Reading the interface of a nanobody against acyl carrier protein

The target is an acyl carrier protein, from a family of small proteins that hold growing acyl chains during biosynthesis.

Target sequence: MATTSTTLSKLRTVLTEHIGLDQQTVSGAGDSSLTELGVDSIGVIELEKELFEPHGVDMPEEAPTMTITQIAAYLDGATRSED

Starting nanobody: QVQLQESGGGLVQAGGSLRLSCAVSGSNFIAYLIGWYRQAPGKQREFVASILAEGFTLYRDSVKGRFTISRDNAKNTVYLQMNSLKPEDTAVYYCNAIDLDSVQRGTVIDYWGQGTQVTVSS

The starting design covers the target's helical stretch from T69 to S81, the loop from G56 to M66 and the N-terminal strand. Both chains are numbered sequentially, not by an antibody scheme. The complexes here are computer models, and every outcome is predicted from them rather than measured. Each step makes swaps in the binder and is compared with the baseline, the best design so far.

Step 1. In CDR2, L52 rests on target Q70 and Y74 while Y59 grazes target V57; in CDR3, I98 brushes target D76 and G77. What does L52T+Y59M+I98K do? Prediction: it ranks far worse, with no reliable pose. Threonine offers less nonpolar surface than leucine, and lysine adds a charge, but any of the swaps could be responsible.

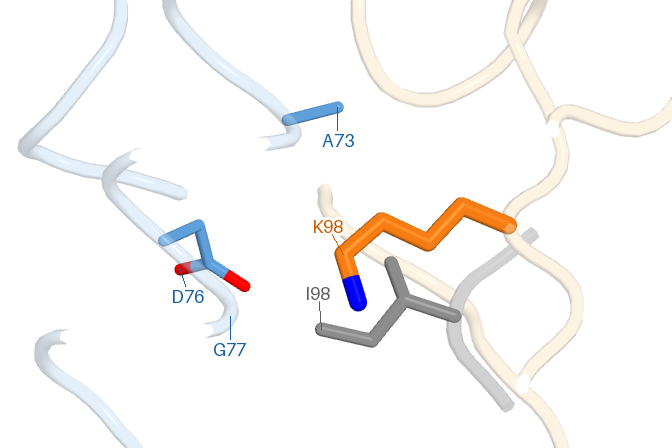
I98K beside target A73, D76 and G77, with the old side chain gray, the new one orange and target residues blue. Throughout, dashed lines are the polar contacts of just the one model drawn; the description keeps to bonds found in a majority of the models.

Step 2. V108 in CDR3 pairs its backbone with target T3 and leans on D76 and R80. Binder D110 pairs with target M1 and forms a salt bridge to R80. How does V108Q+D110W fare? Prediction: it is far inferior by the score, and its placement is uncertain. Tryptophan cannot make that salt bridge, a plausible cost, though the polar glutamine may also matter.

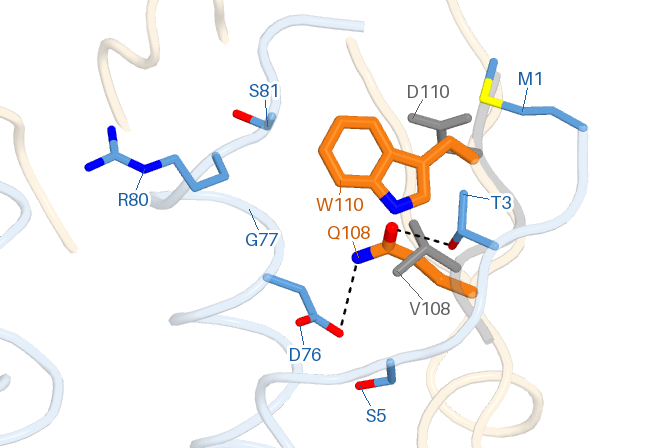
V108Q+D110W near target M1, T3, D76 and R80.

Step 3. Binder F56 lies against target E62, M66 and Y74, with a backbone hydrogen bond to Y74, while L100 skims target T69 and A73. What follows from F56M+L100M? Prediction: the ranking is about level, and the baseline stays. M56 gives up packing on Y74 but keeps its other contacts, and M100 settles on target T69, Q70 and A73. The loss and gain may offset each other.

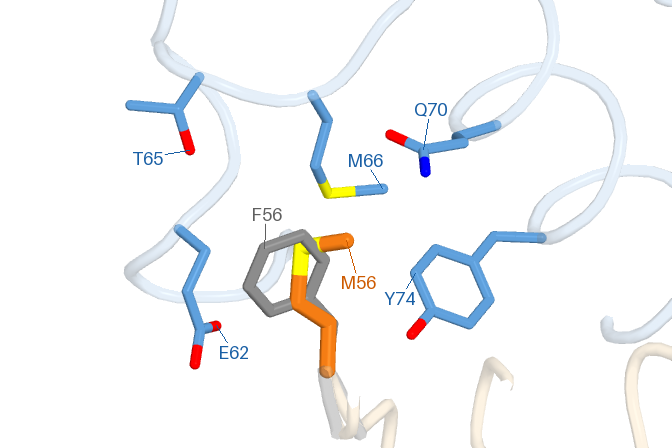
F56M with target E62, M66 and Y74.

Step 4. Binder L52 covers target Q70 and Y74, and I98 only just reaches target D76 and G77. Where does L52T+I98T land? Prediction: far worse, without a dependable pose. The shared L52T makes it a suspect in both this step and step 1, although binder position 98 changes each time too.

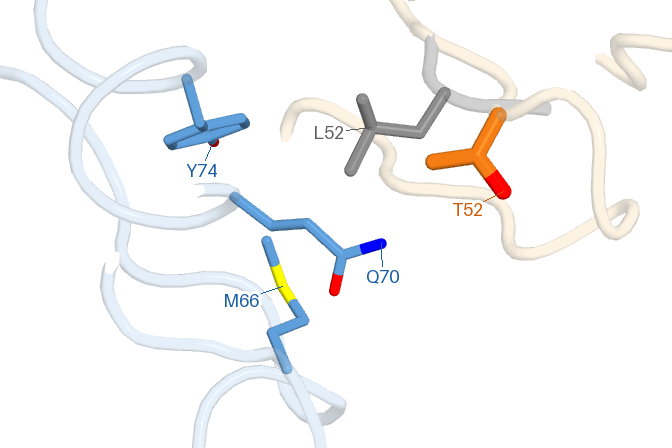
L52T with target M66, Q70 and Y74.

Step 5. Binder S50 and L52 both meet target Y74, and V103 sits on target A72 and A73. What about S50T+L52Y+V103H? Prediction: the variant is far inferior by the score, and the model cannot place it with confidence. All three side chains grow, so crowding against the helix is possible, but there are no contacts to check.

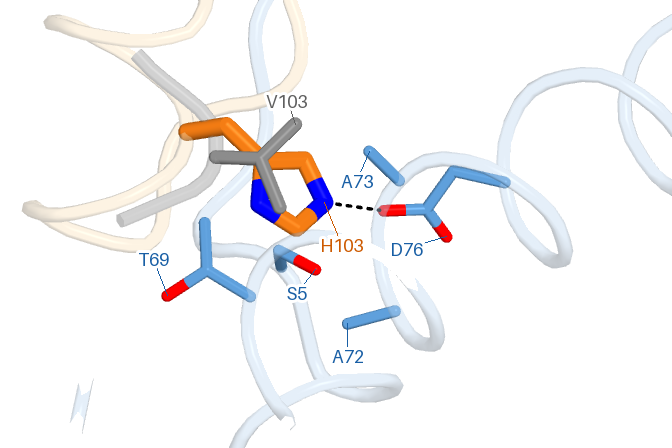
V103H near target A72, A73 and D76.

Step 6. Binder L58 nestles among target F52, V57, P60 and Y74, and V103 covers the target's A72 and A73. How does L58F+V103H compare? Prediction: it ranks worse. H103 keeps the alanines and adds a hydrogen bond to target D76. F58 trades target F52 and V57 for M66, while binder L33 and L52 lose their packing on Y74. The ring may be too bulky to let its neighbors sit properly.

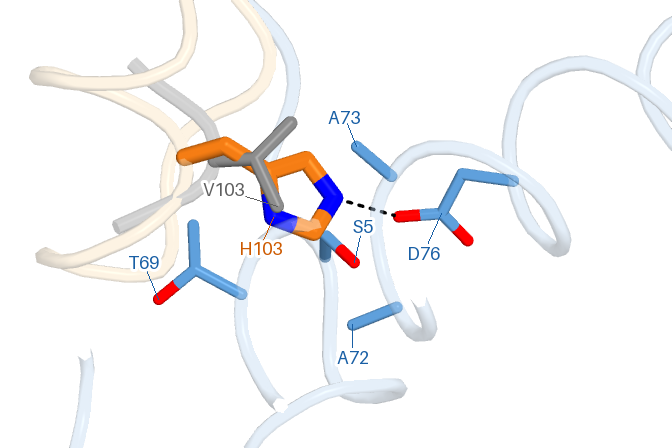
V103H with target T69, A72, A73 and D76.

Step 7. Binder F56 covers target E62, M66 and Y74, while G106 and V108 pair backbones with target S5 and T3. What comes of F56R+G106Q+V108Y? Prediction: a far worse rank and no trustworthy pose. Arginine brings charge to a partly nonpolar patch, and tyrosine may crowd target D76 and R80, but the effects cannot be separated.

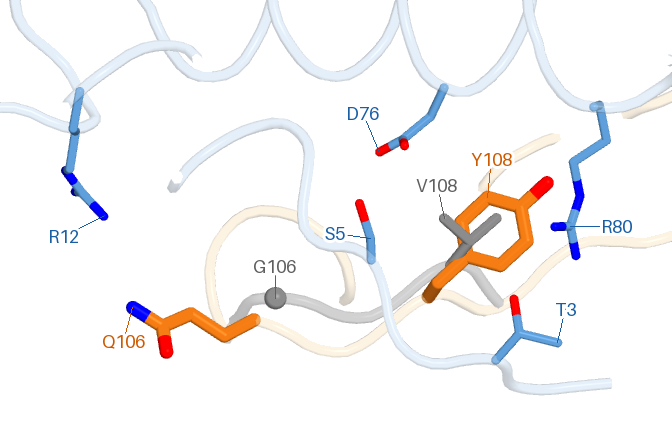
G106Q+V108Y laid onto the earlier design's pose, near target T3, S5, D76 and R80.

Step 8. L33 in CDR1 touches target A73 and Y74, and E54 in CDR2 hydrogen bonds to target Q70. What is the effect of L33F+E54M? Prediction: the pair is inferior by the score. F33 keeps the same partners, but M54 finds no steady contact. Binder Y37 also loses packing on target R80, and F47 on V57 and A78. The missing hydrogen bond and a shifted fit may both contribute.

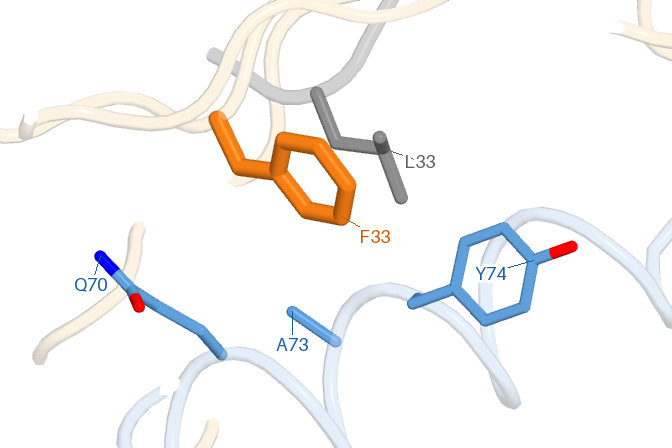
L33F with target Q70, A73 and Y74.

Step 9. Binder S50, F56 and L58 all pack around target Y74, with L58 also reaching target F52, V57 and P60. How does S50I+F56M+L58E rank? Prediction: far worse, with no convincing pose. F56M was tolerated in step 3, so suspicion falls on the others, especially a glutamate placed among nonpolar groups.

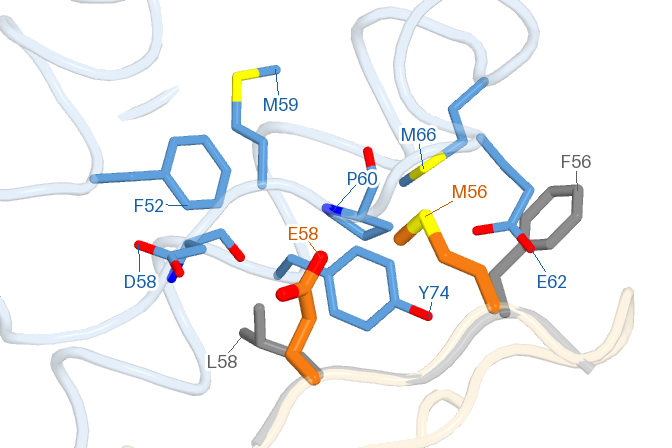
F56M+L58E laid onto the earlier design's pose, near target F52, P60, M66 and Y74.

Step 10. Binder L52 meets target Q70 and Y74, and L58 meets target F52, V57, P60 and Y74. What happens with L52I+L58A? Prediction: it is superior by the score and becomes the baseline. I52 keeps its packing and adds a backbone hydrogen bond to Y74, as binder T57 loses one. A58 touches just P60 and Y74, binder F56 shifts its packing from Y74 to P60, and F47 gains target G77. Less bulk may let CDR2 settle more comfortably, though neither swap is tested alone.

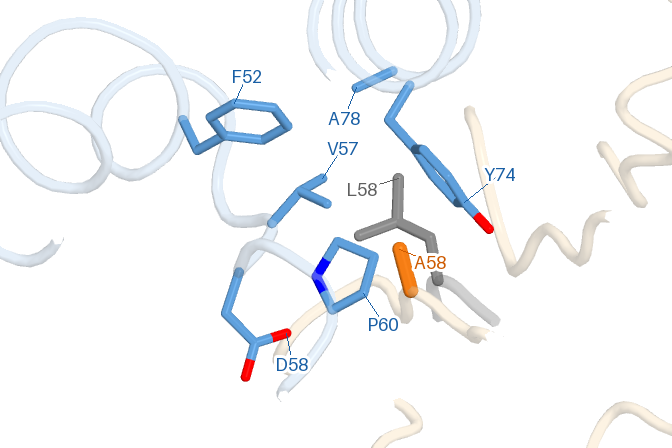
L58A with target F52, V57, P60 and Y74.

Step 11. Binder L33 lies on target A73 and Y74, and V108 holds target T3, D76 and R80. What does L33I+V108L bring? Prediction: it ranks far worse. Both new residues keep the old partners, so their contacts do not explain the drop. Binder Y37 loses packing on target R80, and F47 trades V57 and G77 for Y74, hinting that small shape changes disturb the framework's fit.

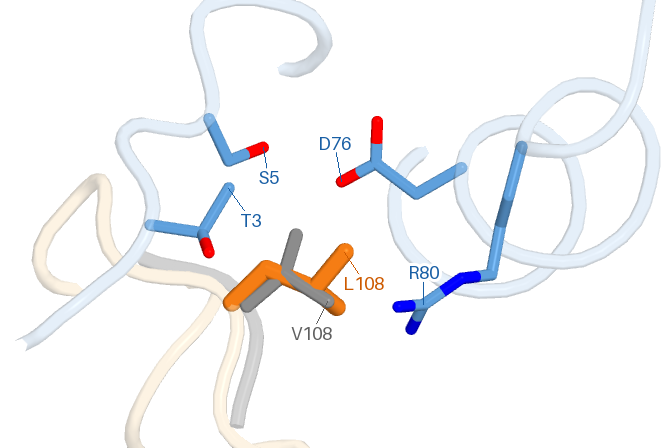
V108L with target T3, S5, D76 and R80.

Step 12. Binder S50 and I51 now only graze target Y74, while I52 packs on Q70 and Y74 and bonds to Y74 through its backbone. How does S50L+I51M+I52W do? Prediction: it is inferior by the score. L50 packs on target Y74 and G77, and M51 has no steady partner. W52 reaches target M66 and bonds to the Q70 backbone, but drops the bond to Y74. Binder L33 loses Y74 and F47 loses V57 and G77, so the added bulk probably displaces existing packing.

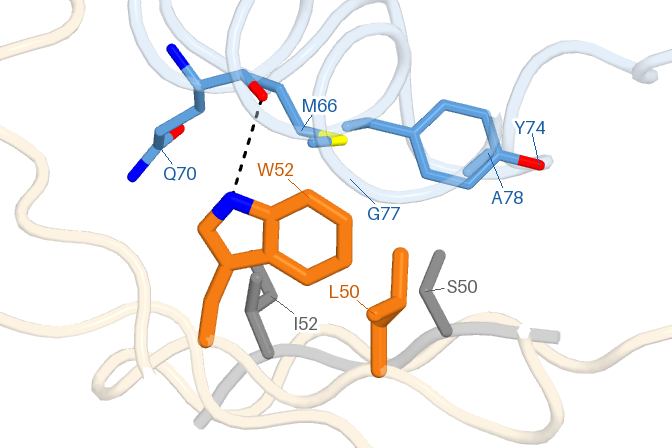
S50L+I52W with target M66, Q70, Y74 and G77.

Step 13. Binder T57 lightly touches target P60, E62 and Y74, and T107 skims target A2, T3 and S5. What results from T57P+T107E? Prediction: it ranks better, and both swaps carry forward. Neither new side chain makes firm contact. However, binder Y59 gains a backbone bond to target D58, S50 packs on Y74 again, and I98 packs on D76. Proline may steady CDR2, though the glutamate's share is unknown.

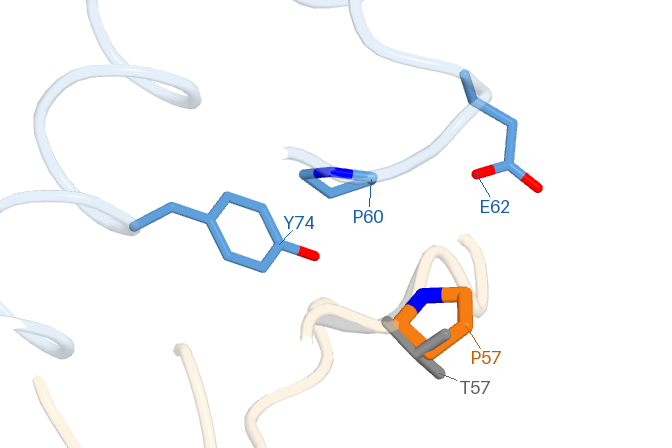
T57P with target P60, E62 and Y74.

Step 14. Binder S50 rests on target Y74, and A58 on target P60 and Y74. Where does S50W+A58F fall? Prediction: far below the baseline. W50 spreads over target A73, Y74 and G77, and F58 adds E62 and M66. Yet binder Y37 loses packing on target R80, and F47 on V57 and G77. The large rings seem to prop the framework away.

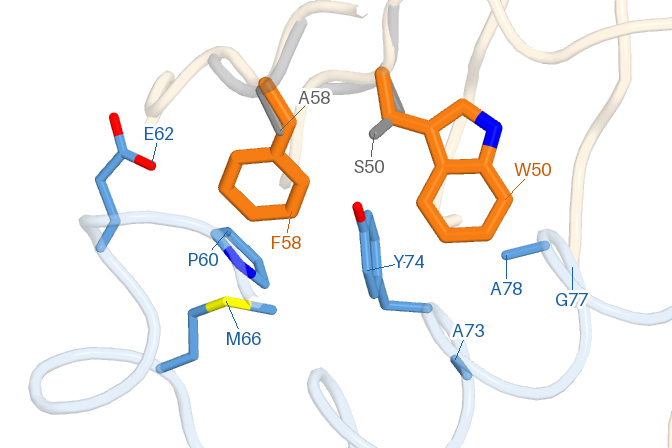
S50W+A58F with the old binder laid onto the new pose, near target P60, M66, Y74 and G77.

Step 15. Binder S50 contacts target Y74, and E54 hydrogen bonds to target Q70. What is the outcome of S50P+E54L? Prediction: the design ranks worse. P50 still meets Y74, but L54 only brushes Q70, and binder I52 loses its backbone bond to Y74. New hydrogen bonds from binder Y37 and N96 to target R80 evidently do not compensate. As in step 8, losing the polar partner for Q70 may be costly, and proline could also strain the strand.

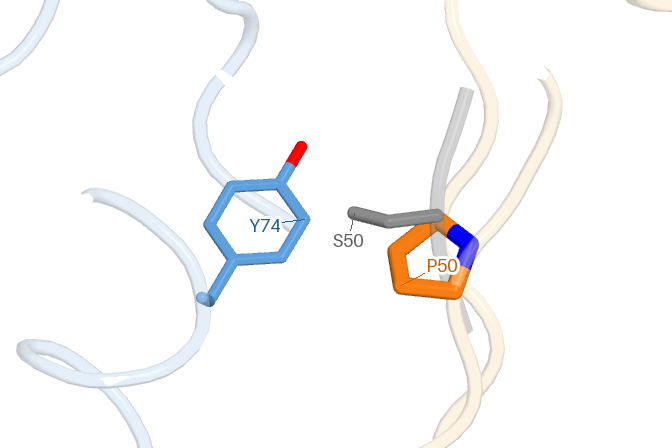
S50P beside target Y74.

Step 16. Binder L33 sits on target A73 and Y74, and I109 on target A2. How does L33F+I109L turn out? Prediction: it is inferior by the score. F33 adds target G77 and L109 adds M1, while binder S50 loses its packing on Y74 and Q104 on T69. With step 8, this suggests that a ring fits binder position 33 poorly, without isolating it.

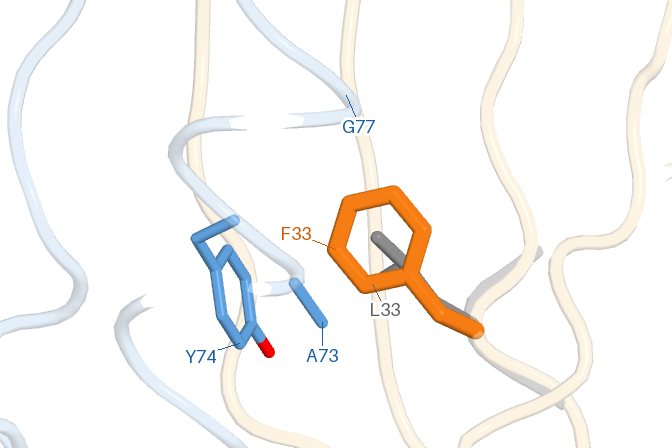
L33F with target A73, Y74 and G77.

Step 17. In CDR3, L100 grazes target T69 and A73, D101 has no steady partner, and G106 pairs its backbone with target S5. What does L100V+D101E+G106H yield? Prediction: it is superior by the score and becomes the baseline. V100 packs on target Q70 and A73, and H106 keeps the S5 bond while reaching L8. E101 stays out of steady contact. The new packing plausibly outweighs the losses, which include binder Q104's hydrogen bond to target D31, but the credit belongs to the set.

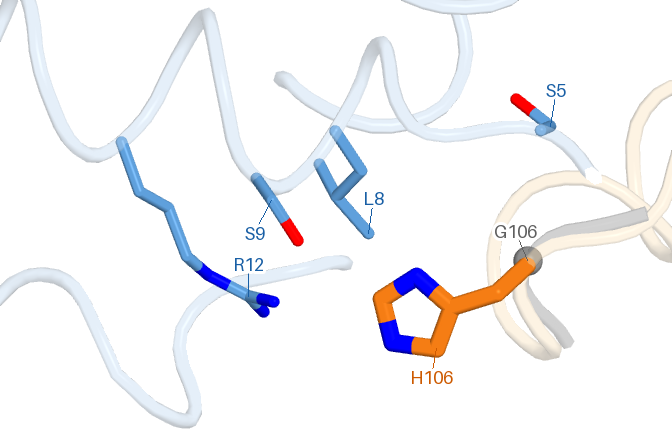
G106H with target S5, L8, S9 and R12.

Step 18. Binder F56 covers target P60, E62 and M66, and Y59 makes a backbone bond to target D58. What about F56V+Y59F? Prediction: it ranks worse. V56 keeps E62 and its backbone bond to Y74 but loses P60 and M66. F59 loses the D58 bond, and binder I52 its bond to Y74. Valine is probably too short to span a patch that phenylalanine and methionine both reach across.

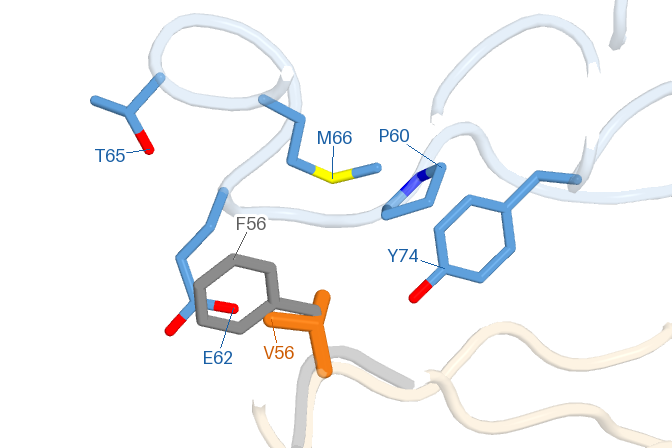
F56V with target P60, E62, M66 and Y74.

The best design comes from step 17 and carries L52I+T57P+L58A+L100V+D101E+G106H+T107E. It ranks far better than the start, and its predicted interface is confident.

Final nanobody: QVQLQESGGGLVQAGGSLRLSCAVSGSNFIAYLIGWYRQAPGKQREFVASIIAEGFPAYRDSVKGRFTISRDNAKNTVYLQMNSLKPEDTAVYYCNAIDVESVQRHEVIDYWGQGTQVTVSS

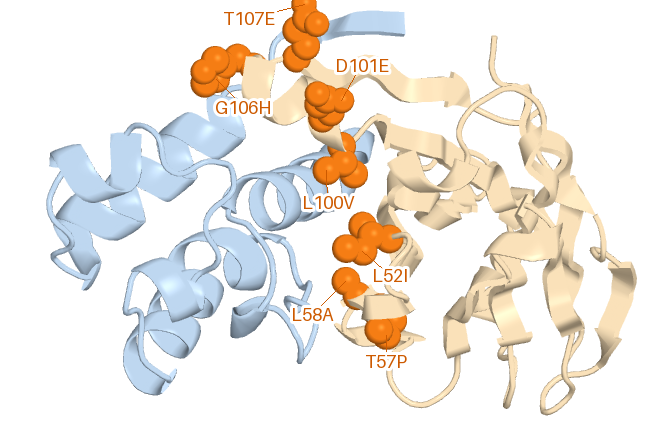
The final complex, with the target pale blue, the binder pale orange and side chains that differ from the start as orange spheres.

What does this target want? The predictions favor a close, uncrowded fit around target Y74: leucine at binder 33, serine at 50, isoleucine at 52 and alanine at 58. They also favor proline at 57, a long nonpolar side chain such as phenylalanine at 56 to reach target M66, and glutamate at 54 for target Q70. Binder Y37 and F47 anchor the framework near target G77 and R80, and their packing often erodes in lower-ranked designs.

In CDR3, the predictions favor compact valines at 100, 103 and 108 against the helix, histidine at 106 beside target L8, and backbone pairing with target M1, T3 and S5. The modeled salt bridges from binder D110 to target R80 and binder K64 to target D58 persist in the best design.

They disfavor extra bulk at binder 50, aromatic rings at 33, 52 and 58, threonine at 52, charge at 56 or 58, and nonpolar replacements at 54 or 110. Because the swaps come in groups, these preferences are inferences. The recurring lesson is that a larger side chain can touch more of the target while unseating contacts elsewhere.